Side-chain replacements in a minibinder against UDP-N-acetylglucosamine kinase

The target, a bacterial UDP-N-acetylglucosamine kinase: MYSLNTEHFLYPEYKKIVFKTVGIRGAENEDKKIIIIAGPNGAGKTTFALEYLPKEASCPVFVNADLIAFGISPLIPEAEDFHAGRLMLEEIKRHAQGGESFAFETTLSGRTYAYMIPKWQRMGYKINLIFLYLPEVALAIERVKNRVRQGGHNVLEQVIIRRFEKGWYNFLNIYKPLADAWILFDNSGEKPTLLEEGKKE

The starting design, a 76-residue minibinder: MLKEILELLRKINSKENPSKEEIDRDYEIFESAKIIFMKKLEDYEKNGGDEKEGKILLEQFGEFEDLYRLFMFKFM

Predicted structure:
Amino acid sequence: MYSLNTEHFLYPEYKKIVFKTVGIRGAENEDKKIIIIAGPNGAGKTTFALEYLPKEASCPVFVNADLIAFGISPLIPEAEDFHAGRLMLEEIKRHAQGGESFAFETTLSGRTYAYMIPKWQRMGYKINLIFLYLPEVALAIERVKNRVRQGGHNVLEQVIIRRFEKGWYNFLNIYKPLADAWILFDNSGEKPTLLEEGKKE
Amino acid sequence: MLKEILELLRKINSKENPSKEEIDRDYEIFESAKIIFMKKLEDYEKNGGDEKEGKILLEQFGEFEDLYRLFMFKFM
């Protein structure tokens, strides 16, 4: 048996990650950016962000309402999700005012970010949108139920369904046209699968 | 009743340069509305009810969420 040493250049996955990371340089790589990790509840947004942002996007700052809510109290009812959401928005505003690159996650089921994105673009930010697609709402519901069994936050089933439908509609019709770049992944399987990507202009 | 609450919240979010005192009062209005909406959702989840009324409630709750987030972004 021989070990797979990450120090060796011959390991293909490590080499690919290094080239993507190192390839982000020059003027366009120094542009400040906001990365929006989007998708329905249960799409795996947090896990994707934690793996992707340090390795692929060189963006270690990640604002997440669920992690904020969990830090406050893992037993807090759904009403406290508004409190964590407020703290998330305060963090987003603070990073934007400081001119820092950052990322956050959302279902995109609301229209609030349609107000925010143009303001950030006028401040010089590039808006990169990543949508994690699930083919069926039943999968989203199942994954939220499993998360709740493991101590995660609950979301009412009917709310999950509404957010699933609205988030997808809003991605296609509102947010994709606004973003500077977008990537669409199917995240229903073991690994995310690229479905589409594009750039403004 | 929920329609009238949403209409009031829309007016609050349309303000251009509210004073600090006005913002604090309006924040309290949003927090009171949150209690009403959350109670309506809890009642619907526990008791069920008319499917048409439930769909309307979910749409109204979605709008409330948007208005709440917009208020926090604009004024807080």
């Amino acid at each position: 048996m021989y070990s797979l040493n990450t120090e060796h250049f011959l390991y293909p996955e490590y080499k690919k990650i290094v080239f993507k990371t190192v390839g982000i340089r020059g003027a366009e790589n120094e542009d400040k950016k906001i990365i929006i990790i989007a998708g329905p509840n249960g799409a795996g947004k947090t896990t994707f962000a934690l793996e992707y942002l340090p390795k692929e996007a060189s963006c270690p700052v990640f604002v997440n309402a669920d992690l904020i809510a969990f830090g406050i109290s893992p037993l807090i009812p759904e009403a406290e999700d508004f409190h964590a959401g407020r703290l998330m928005l305060e963090e987003i505003k603070r990073h934007a005012q400081g001119g820092e690159s950052f990322a956050f996650e959302t279902t995109l089921s609301g229209r609030t970010y349609a107000y925010m994105i143009p303001k950030w673009q006028r401040m010089g930010y590039k808006i990169n949108l990543i949508f994690l697609y699930l083919p069926e709402v039943a999968l989203a519901i199942e994954r939220v139920k499993n998360r709740v069994r493991q101590g995660g936050h609950n979301v009412l089933e009917q709310v999950i369904i509404r957010r699933f439908e609205k988030g997808w509609y809003n991605f296609l019709n509102i947010y994709k046209p606004l973003a500077d770049a977008w990537i669409l992944f199917d995240n229903s399987g073991e690994k995310p699968t690229l479905l589409e990507e594009g750039k403004k202009e | 009743m929920l329609k009238e609450i949403l209409e009031l919240l829309r007016k609050i979010n349309s303000k251009e340069n509210p004073s600090k005192e006005e913002i604090d009062r309006d924040y309290e209005i949003f927090e009171s509305a949150k209690i009403i909406f959350m109670k309506k959702l809890e009642d619907y989840e526990k008791n069920g009810g008319d499917e048409k009324e439930g769909k309307i409630l979910l749409e109204q709750f979605g709008e409330f969420e948007d208005l709440y987030r917009l208020f926090m972004f604009k004024f807080m």

The site was largely helical. It combined nonpolar side chains of the target (Phe82, Leu89, Tyr115, Met116 and Leu156), hydrogen-bonding groups from Gly110 to Thr112, and the positive charges of Arg162 and Arg163. The starting design, which was the first running best, met this surface with its second and third helices. All structures and outcomes here were computed rather than measured, and real binding may differ.

1. Phe73Pro replaced a ring in helix 3 that lay against target Lys93, Tyr115 and Met116, at a position whose backbone hydrogen-bonded to Lys93. Computationally, the variant bound far less favorably than the running best. No reliable pose emerged. Proline probably both removed the ring's packing and disturbed the helix.

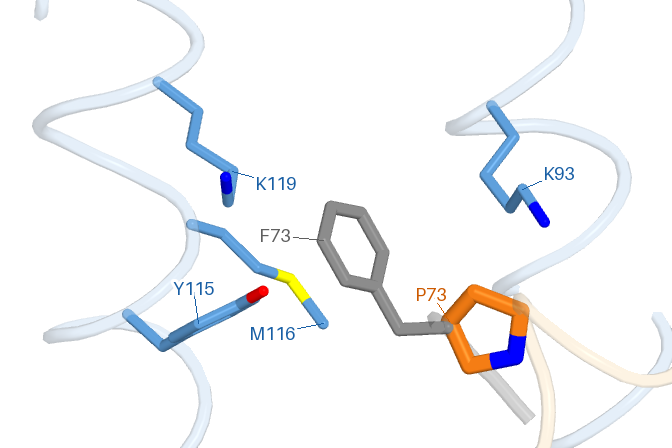
Phe73Pro, with the old side chain in gray, the new in orange, and target Lys93, Tyr115 and Met116 in blue. In every panel, a dashed line is a polar contact in that particular model; some don't hold up in repeat predictions, and the text doesn't count them.

2. Phe73Arg exchanged the same ring for a long, positive side chain. Swapped into the running best, it was predicted to impair binding severely. The complex could not be placed with confidence; a charge presumably suited neither the target's nonpolar Met116 nor its positive Lys93.

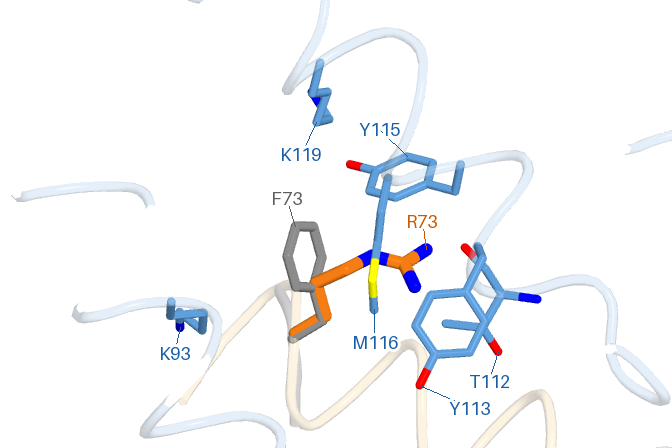
Phe73Arg beside target Lys93, Tyr115 and Met116.

3. Phe73Ile offered that target patch a branched hydrocarbon instead. Predicted affinity fell far below the running best, and the pose was uncertain. Taken with proline and arginine, this suggested that the patch needed the size or flat face of phenylalanine as well as its nonpolar character.

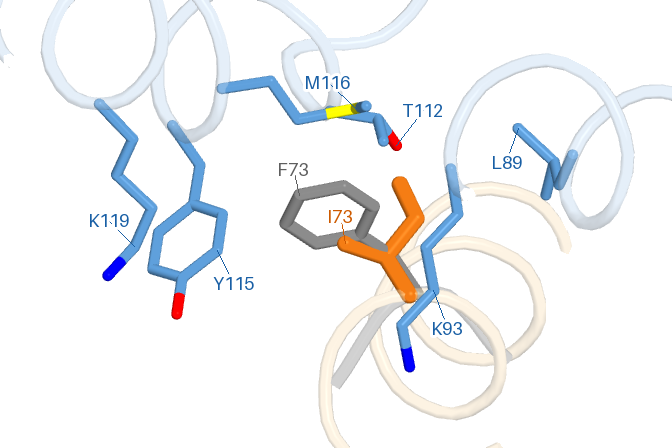
Phe73Ile with target Leu89, Lys93, Tyr115 and Met116.

4. Asp66Tyr replaced a helix 3 residue that touched target Gly110 and hydrogen-bonded to Thr112 and the backbone of Arg111. Modelled binding moved sharply downward from the running best. No dependable pose remained, plausibly because a bulky ring could not reproduce the bonds of a compact carboxylate.

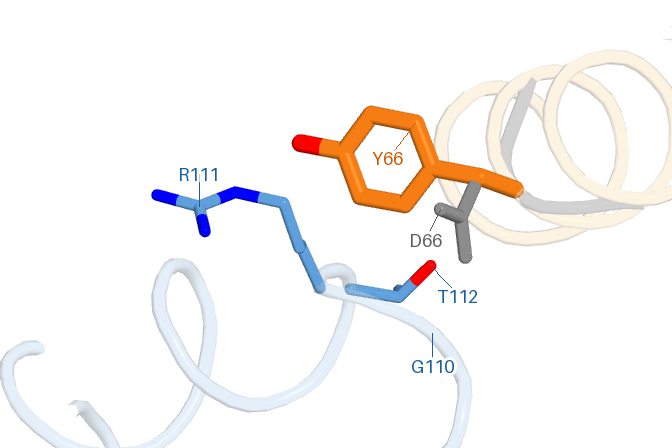
Asp66Tyr beside target Gly110, Arg111 and Thr112.

5. Glu65Phe and Lys74Arg came together in helix 3. Glu65 had touched target Phe82 and formed a salt bridge with Arg163, while Lys74 had rested on target Tyr115. The pair was predicted to bind far more loosely than the running best. The pose was unresolved, and loss of the salt bridge was a likely cause, though the replacements were not separated.

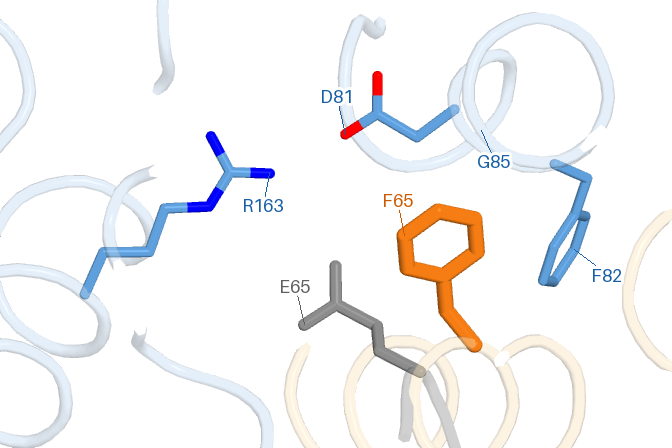
Glu65Phe with target Asp81, Phe82 and Arg163.

6. Glu65Tyr changed only the residue paired with target Arg163. In the computation, it compared very unfavorably with the running best and gave no trustworthy pose. Replacing this glutamate was therefore enough for a large loss, probably because a neutral ring could not supply its charge.

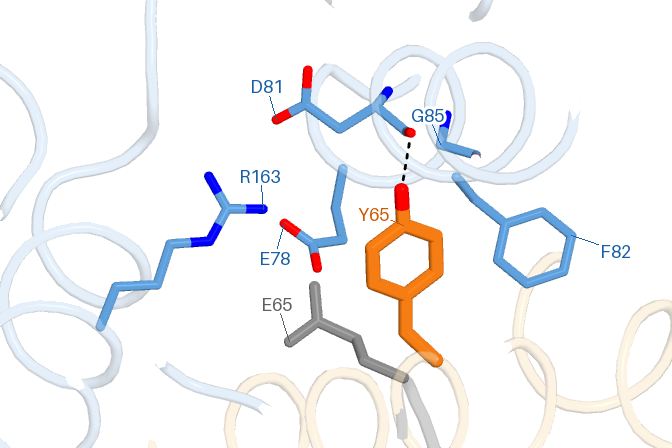
Glu65Tyr with target Glu78, Phe82 and Arg163.

7. Phe64Val shortened a helix 3 contact with target Phe82, and Phe73His put a smaller, polar ring at the position facing target Tyr115 and Met116. Introduced together into the running best, they greatly weakened predicted binding. No clear pose resulted. Earlier trials cast suspicion on His73, but Val64 may have contributed.

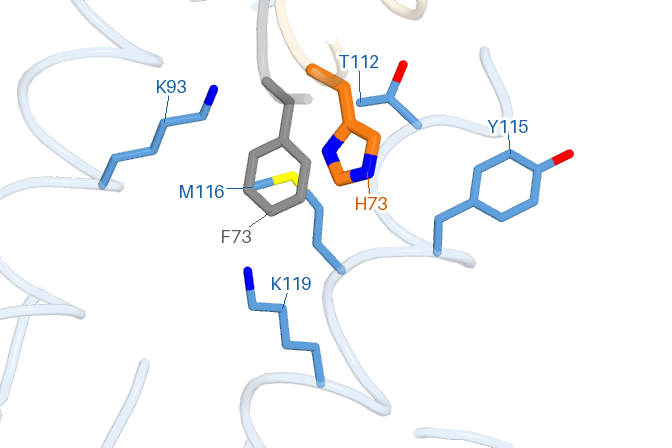
Phe73His beside target Lys93, Tyr115 and Met116.

8. Glu45Leu replaced a helix 2 residue lying against target Leu156. Computed affinity dropped far beneath that of the running best, leaving the pose in doubt. The original contact did not explain this, since leucine would ordinarily suit a nonpolar neighbor.

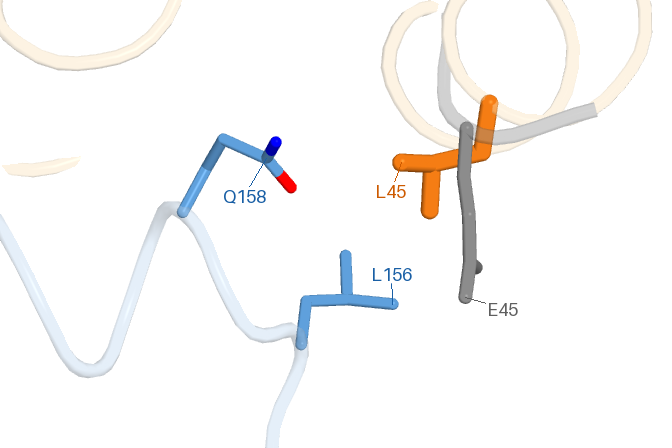
Glu45Leu with target Leu156 and Gln158.

9. Lys34Tyr replaced a helix 2 lysine that leaned on target Phe82. Predicted binding moved sharply upward, and the variant became the running best. Tyr34 touched target Ile72 and Phe82, and the binder shifted, bringing its Tyr27 against target Phe82 and His83, with a hydrogen bond to the latter. Binder Phe64 and Glu65 left Phe82, and binder Phe73 stopped packing against target Lys93. An aromatic ring probably partnered Phe82 better than a flexible, charged chain.

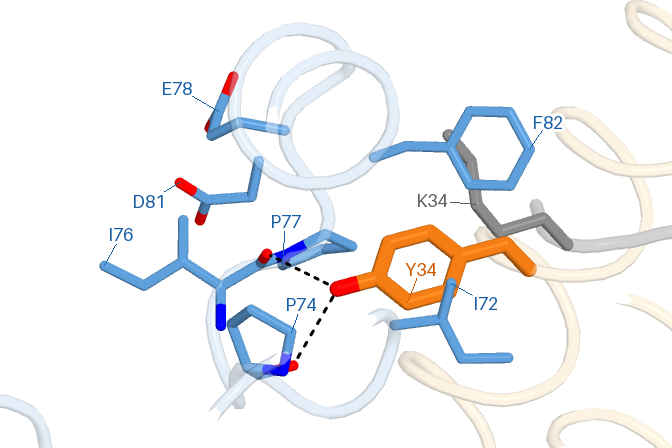
Lys34Tyr with target Ile72, Glu78 and Phe82.

10. Tyr68Phe removed the hydroxyl from a helix 3 ring that touched target Phe82 and Leu89 and hydrogen-bonded to the backbones of Phe82 and Arg86. Its predicted binding was about indistinguishable from the running best, so Tyr68 stayed. Phe68 lay against all three target residues without those bonds, suggesting that the ring mattered more than the hydroxyl.

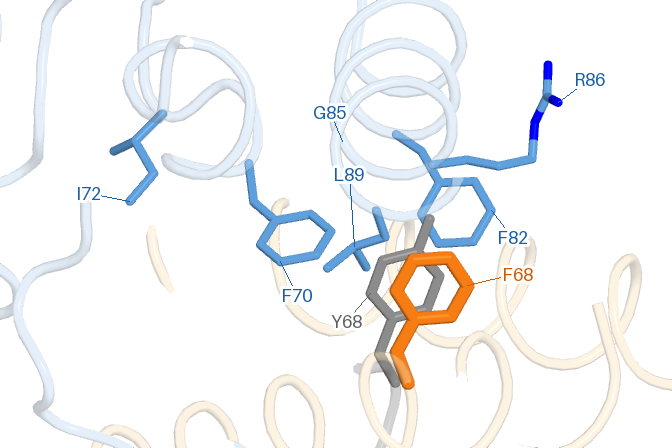
Tyr68Phe beside target Phe82, Arg86 and Leu89.

11. Met38Trp enlarged a helix 2 residue then lacking a consistent target contact. Leu58Glu accompanied it in helix 3, where leucine touched target Gln158 and Val159 and bonded through its backbone to Arg162. Computationally, the pair bound less favorably than the running best. Trp38 reached target Leu156; Glu58 kept the backbone bond but traded packing on target Val159 for Arg162, whose salt bridge with binder Glu59 disappeared. Those losses may have outweighed the new contact, though neither replacement was tested alone.

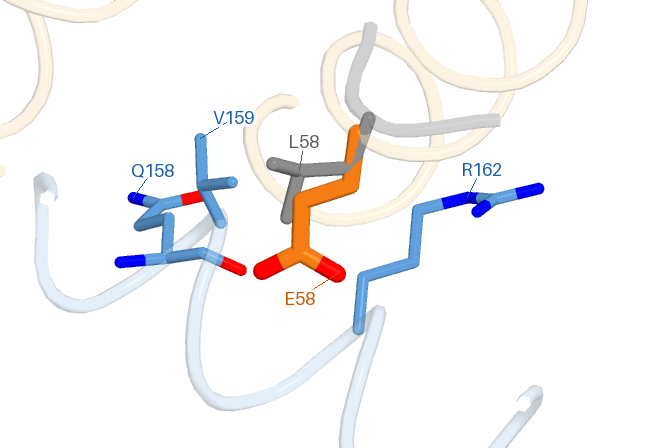
Leu58Glu with target Gln158, Val159 and Arg162.

12. Asp66Gln placed a longer, neutral side chain where aspartate hydrogen-bonded to target Arg111 and Thr112. Swapped into the running best, it was expected to impair binding greatly. As with tyrosine, no reliable pose emerged, implying a need for aspartate's short reach, its charge, or both.

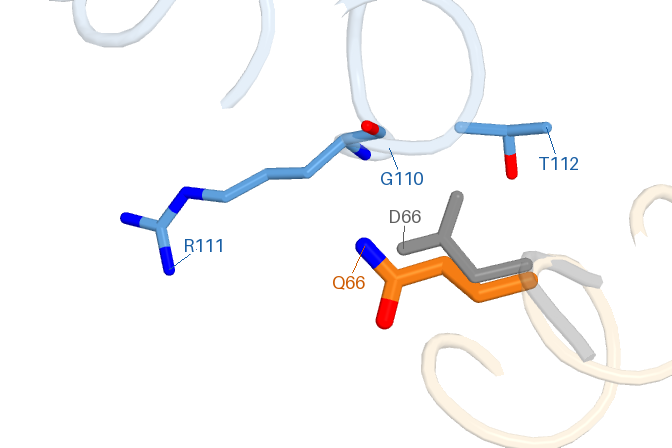
Asp66Gln beside target Gly110, Arg111 and Thr112.

13. Glu59Asp shortened the acid paired with target Arg162, while Leu70Phe, also in helix 3, enlarged a residue resting on target Tyr115. Predicted affinity rose, and both entered the running best. Each kept its partner, and binder Glu42 gained contact with target Leu156. Broader ring packing or a less flexible salt bridge could have helped, but neither could be credited separately.

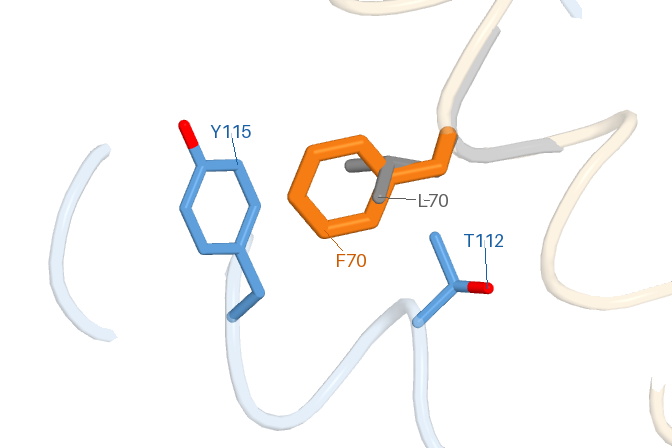
Leu70Phe with target Thr112 and Tyr115.

14. Tyr27His altered a helix 2 ring that touched target Phe82, His83 and Arg86 and hydrogen-bonded to His83. Modelled binding showed no clear movement from the running best, which was retained. His27 kept target Phe82 and Arg86 but lost His83. Binder Phe30 also left Phe82, and binder Tyr68 lost its bond to the Arg86 backbone, so these contacts appeared dispensable.

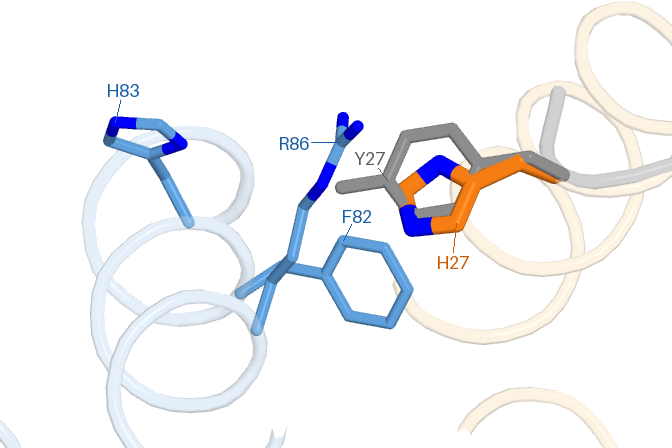
Tyr27His beside target Phe82, His83 and Arg86.

15. Met72Val shortened a helix 3 side chain spanning target Arg86, Leu89 and Glu90. The variant was predicted to bind more tightly and became the running best. Val72 touched only target Leu89. Binder Phe73 regained packing against target Lys93 while leaving Trp120, and binder Met76 reached target Arg86. The smaller residue may have let its neighbors settle more favorably.

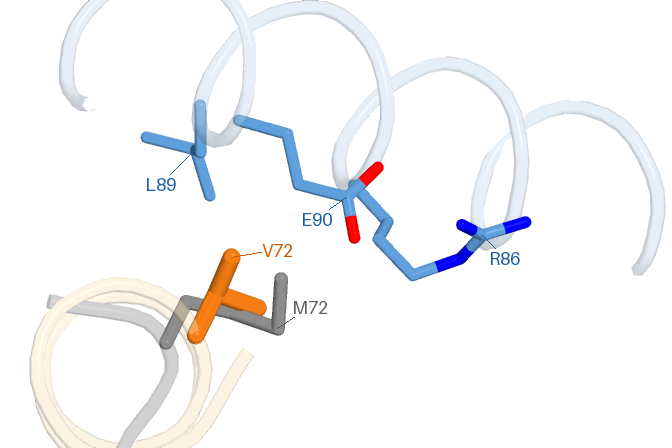
Met72Val with target Arg86, Leu89 and Glu90.

16. Lys40Leu changed a helix 2 residue with no persistent target contact. Computationally, it bound comparably to the running best and was not kept. Binder Tyr68 gained contact with target Gly85, but Leu40 remained outside the interface, which probably explained the indifference.

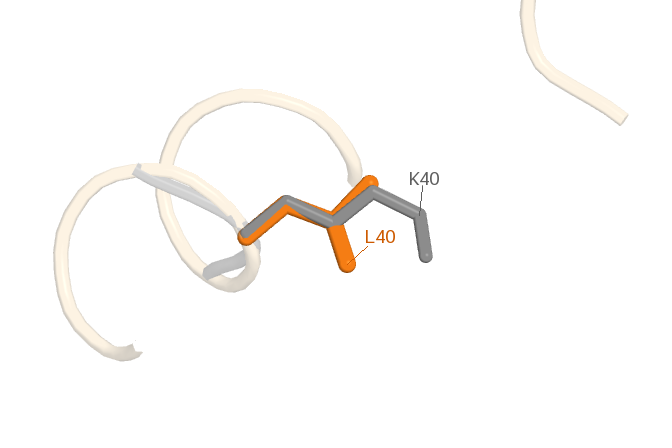
Lys40Leu, with no target residue near enough to be drawn.

17. Glu45Tyr replaced a residue that by now touched target Leu156 and Glu157 and hydrogen-bonded to the backbones of Glu157 and Gln158. Alongside it, Lys74Asp reversed a charge that only grazed target Lys93. Predicted affinity fell far below the running best, with no dependable pose. Loss of the glutamate's hydrogen bonds could fit both this result and Glu45Leu, although Asp74 could not be excluded.

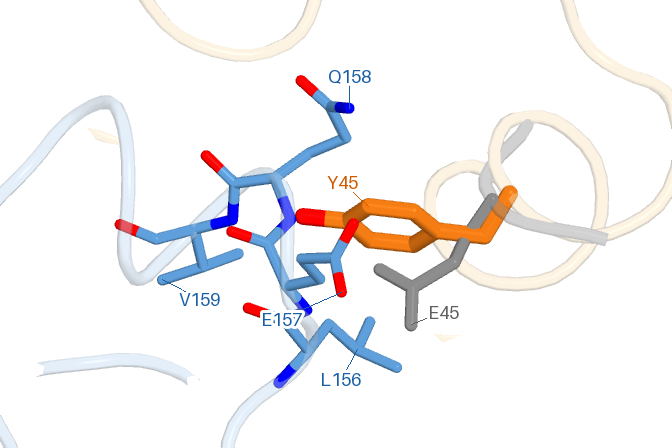
Glu45Tyr beside target Leu156, Glu157 and Gln158.

18. Tyr68Phe again removed the hydroxyl bonded to the target backbone at Phe82 and Arg86, while Phe70Met replaced a ring against target Thr112 and Tyr115. Predicted binding stayed about level with the running best, and neither was kept. Both positions retained their packing partners, Met70 added target Met116, and binder Val72 reached target Glu90. Methionine apparently supplied adequate nonpolar surface.

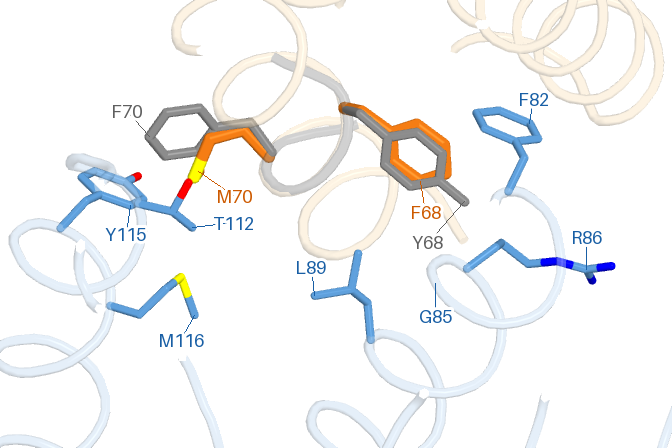
Tyr68Phe and Phe70Met with target Phe82, Arg86, Leu89, Tyr115 and Met116.

The best design overall came from trial 15. It carried Lys34Tyr, Glu59Asp, Leu70Phe and Met72Val, had a confidently modelled interface, and was predicted to bind far better than the start.

Its sequence: MLKEILELLRKINSKENPSKEEIDRDYEIFESAYIIFMKKLEDYEKNGGDEKEGKILLDQFGEFEDLYRFFVFKFM

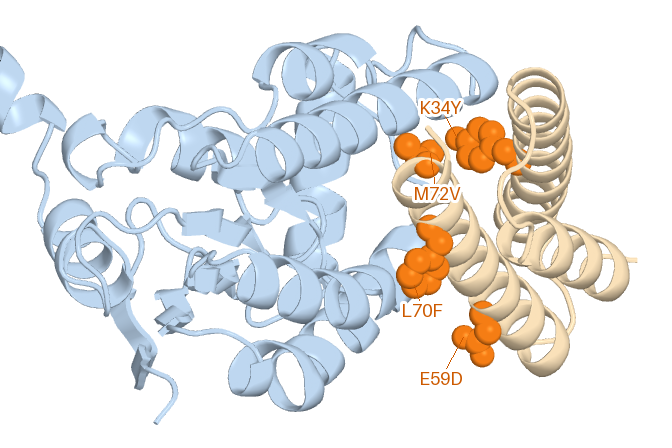
The final complex, with the target pale blue, the binder pale orange, and side chains differing from the start as orange spheres.

Against this target, the predictions favored aromatic packing flanked by acidic anchors. The clearest aromatic preferences were binder Tyr34 against target Phe82, and binder Phe73 among target Leu89, Lys93 and Met116. The favored anchors were Asp66 at target Arg111 and Thr112, Glu65 opposite target Arg163, and Glu45 at the target backbone of Glu157 and Gln158. Evidence for binder Leu58 and for an acid at 59 facing target Arg162 came only from paired replacements.

Binder position 72 favored valine over methionine, whereas 27 and 68 accepted another ring and 70 appeared to accept another large nonpolar residue. The predictions argued against replacing Phe73 or exchanging the acidic anchors for neutral side chains, even where a nonpolar target residue lay close by.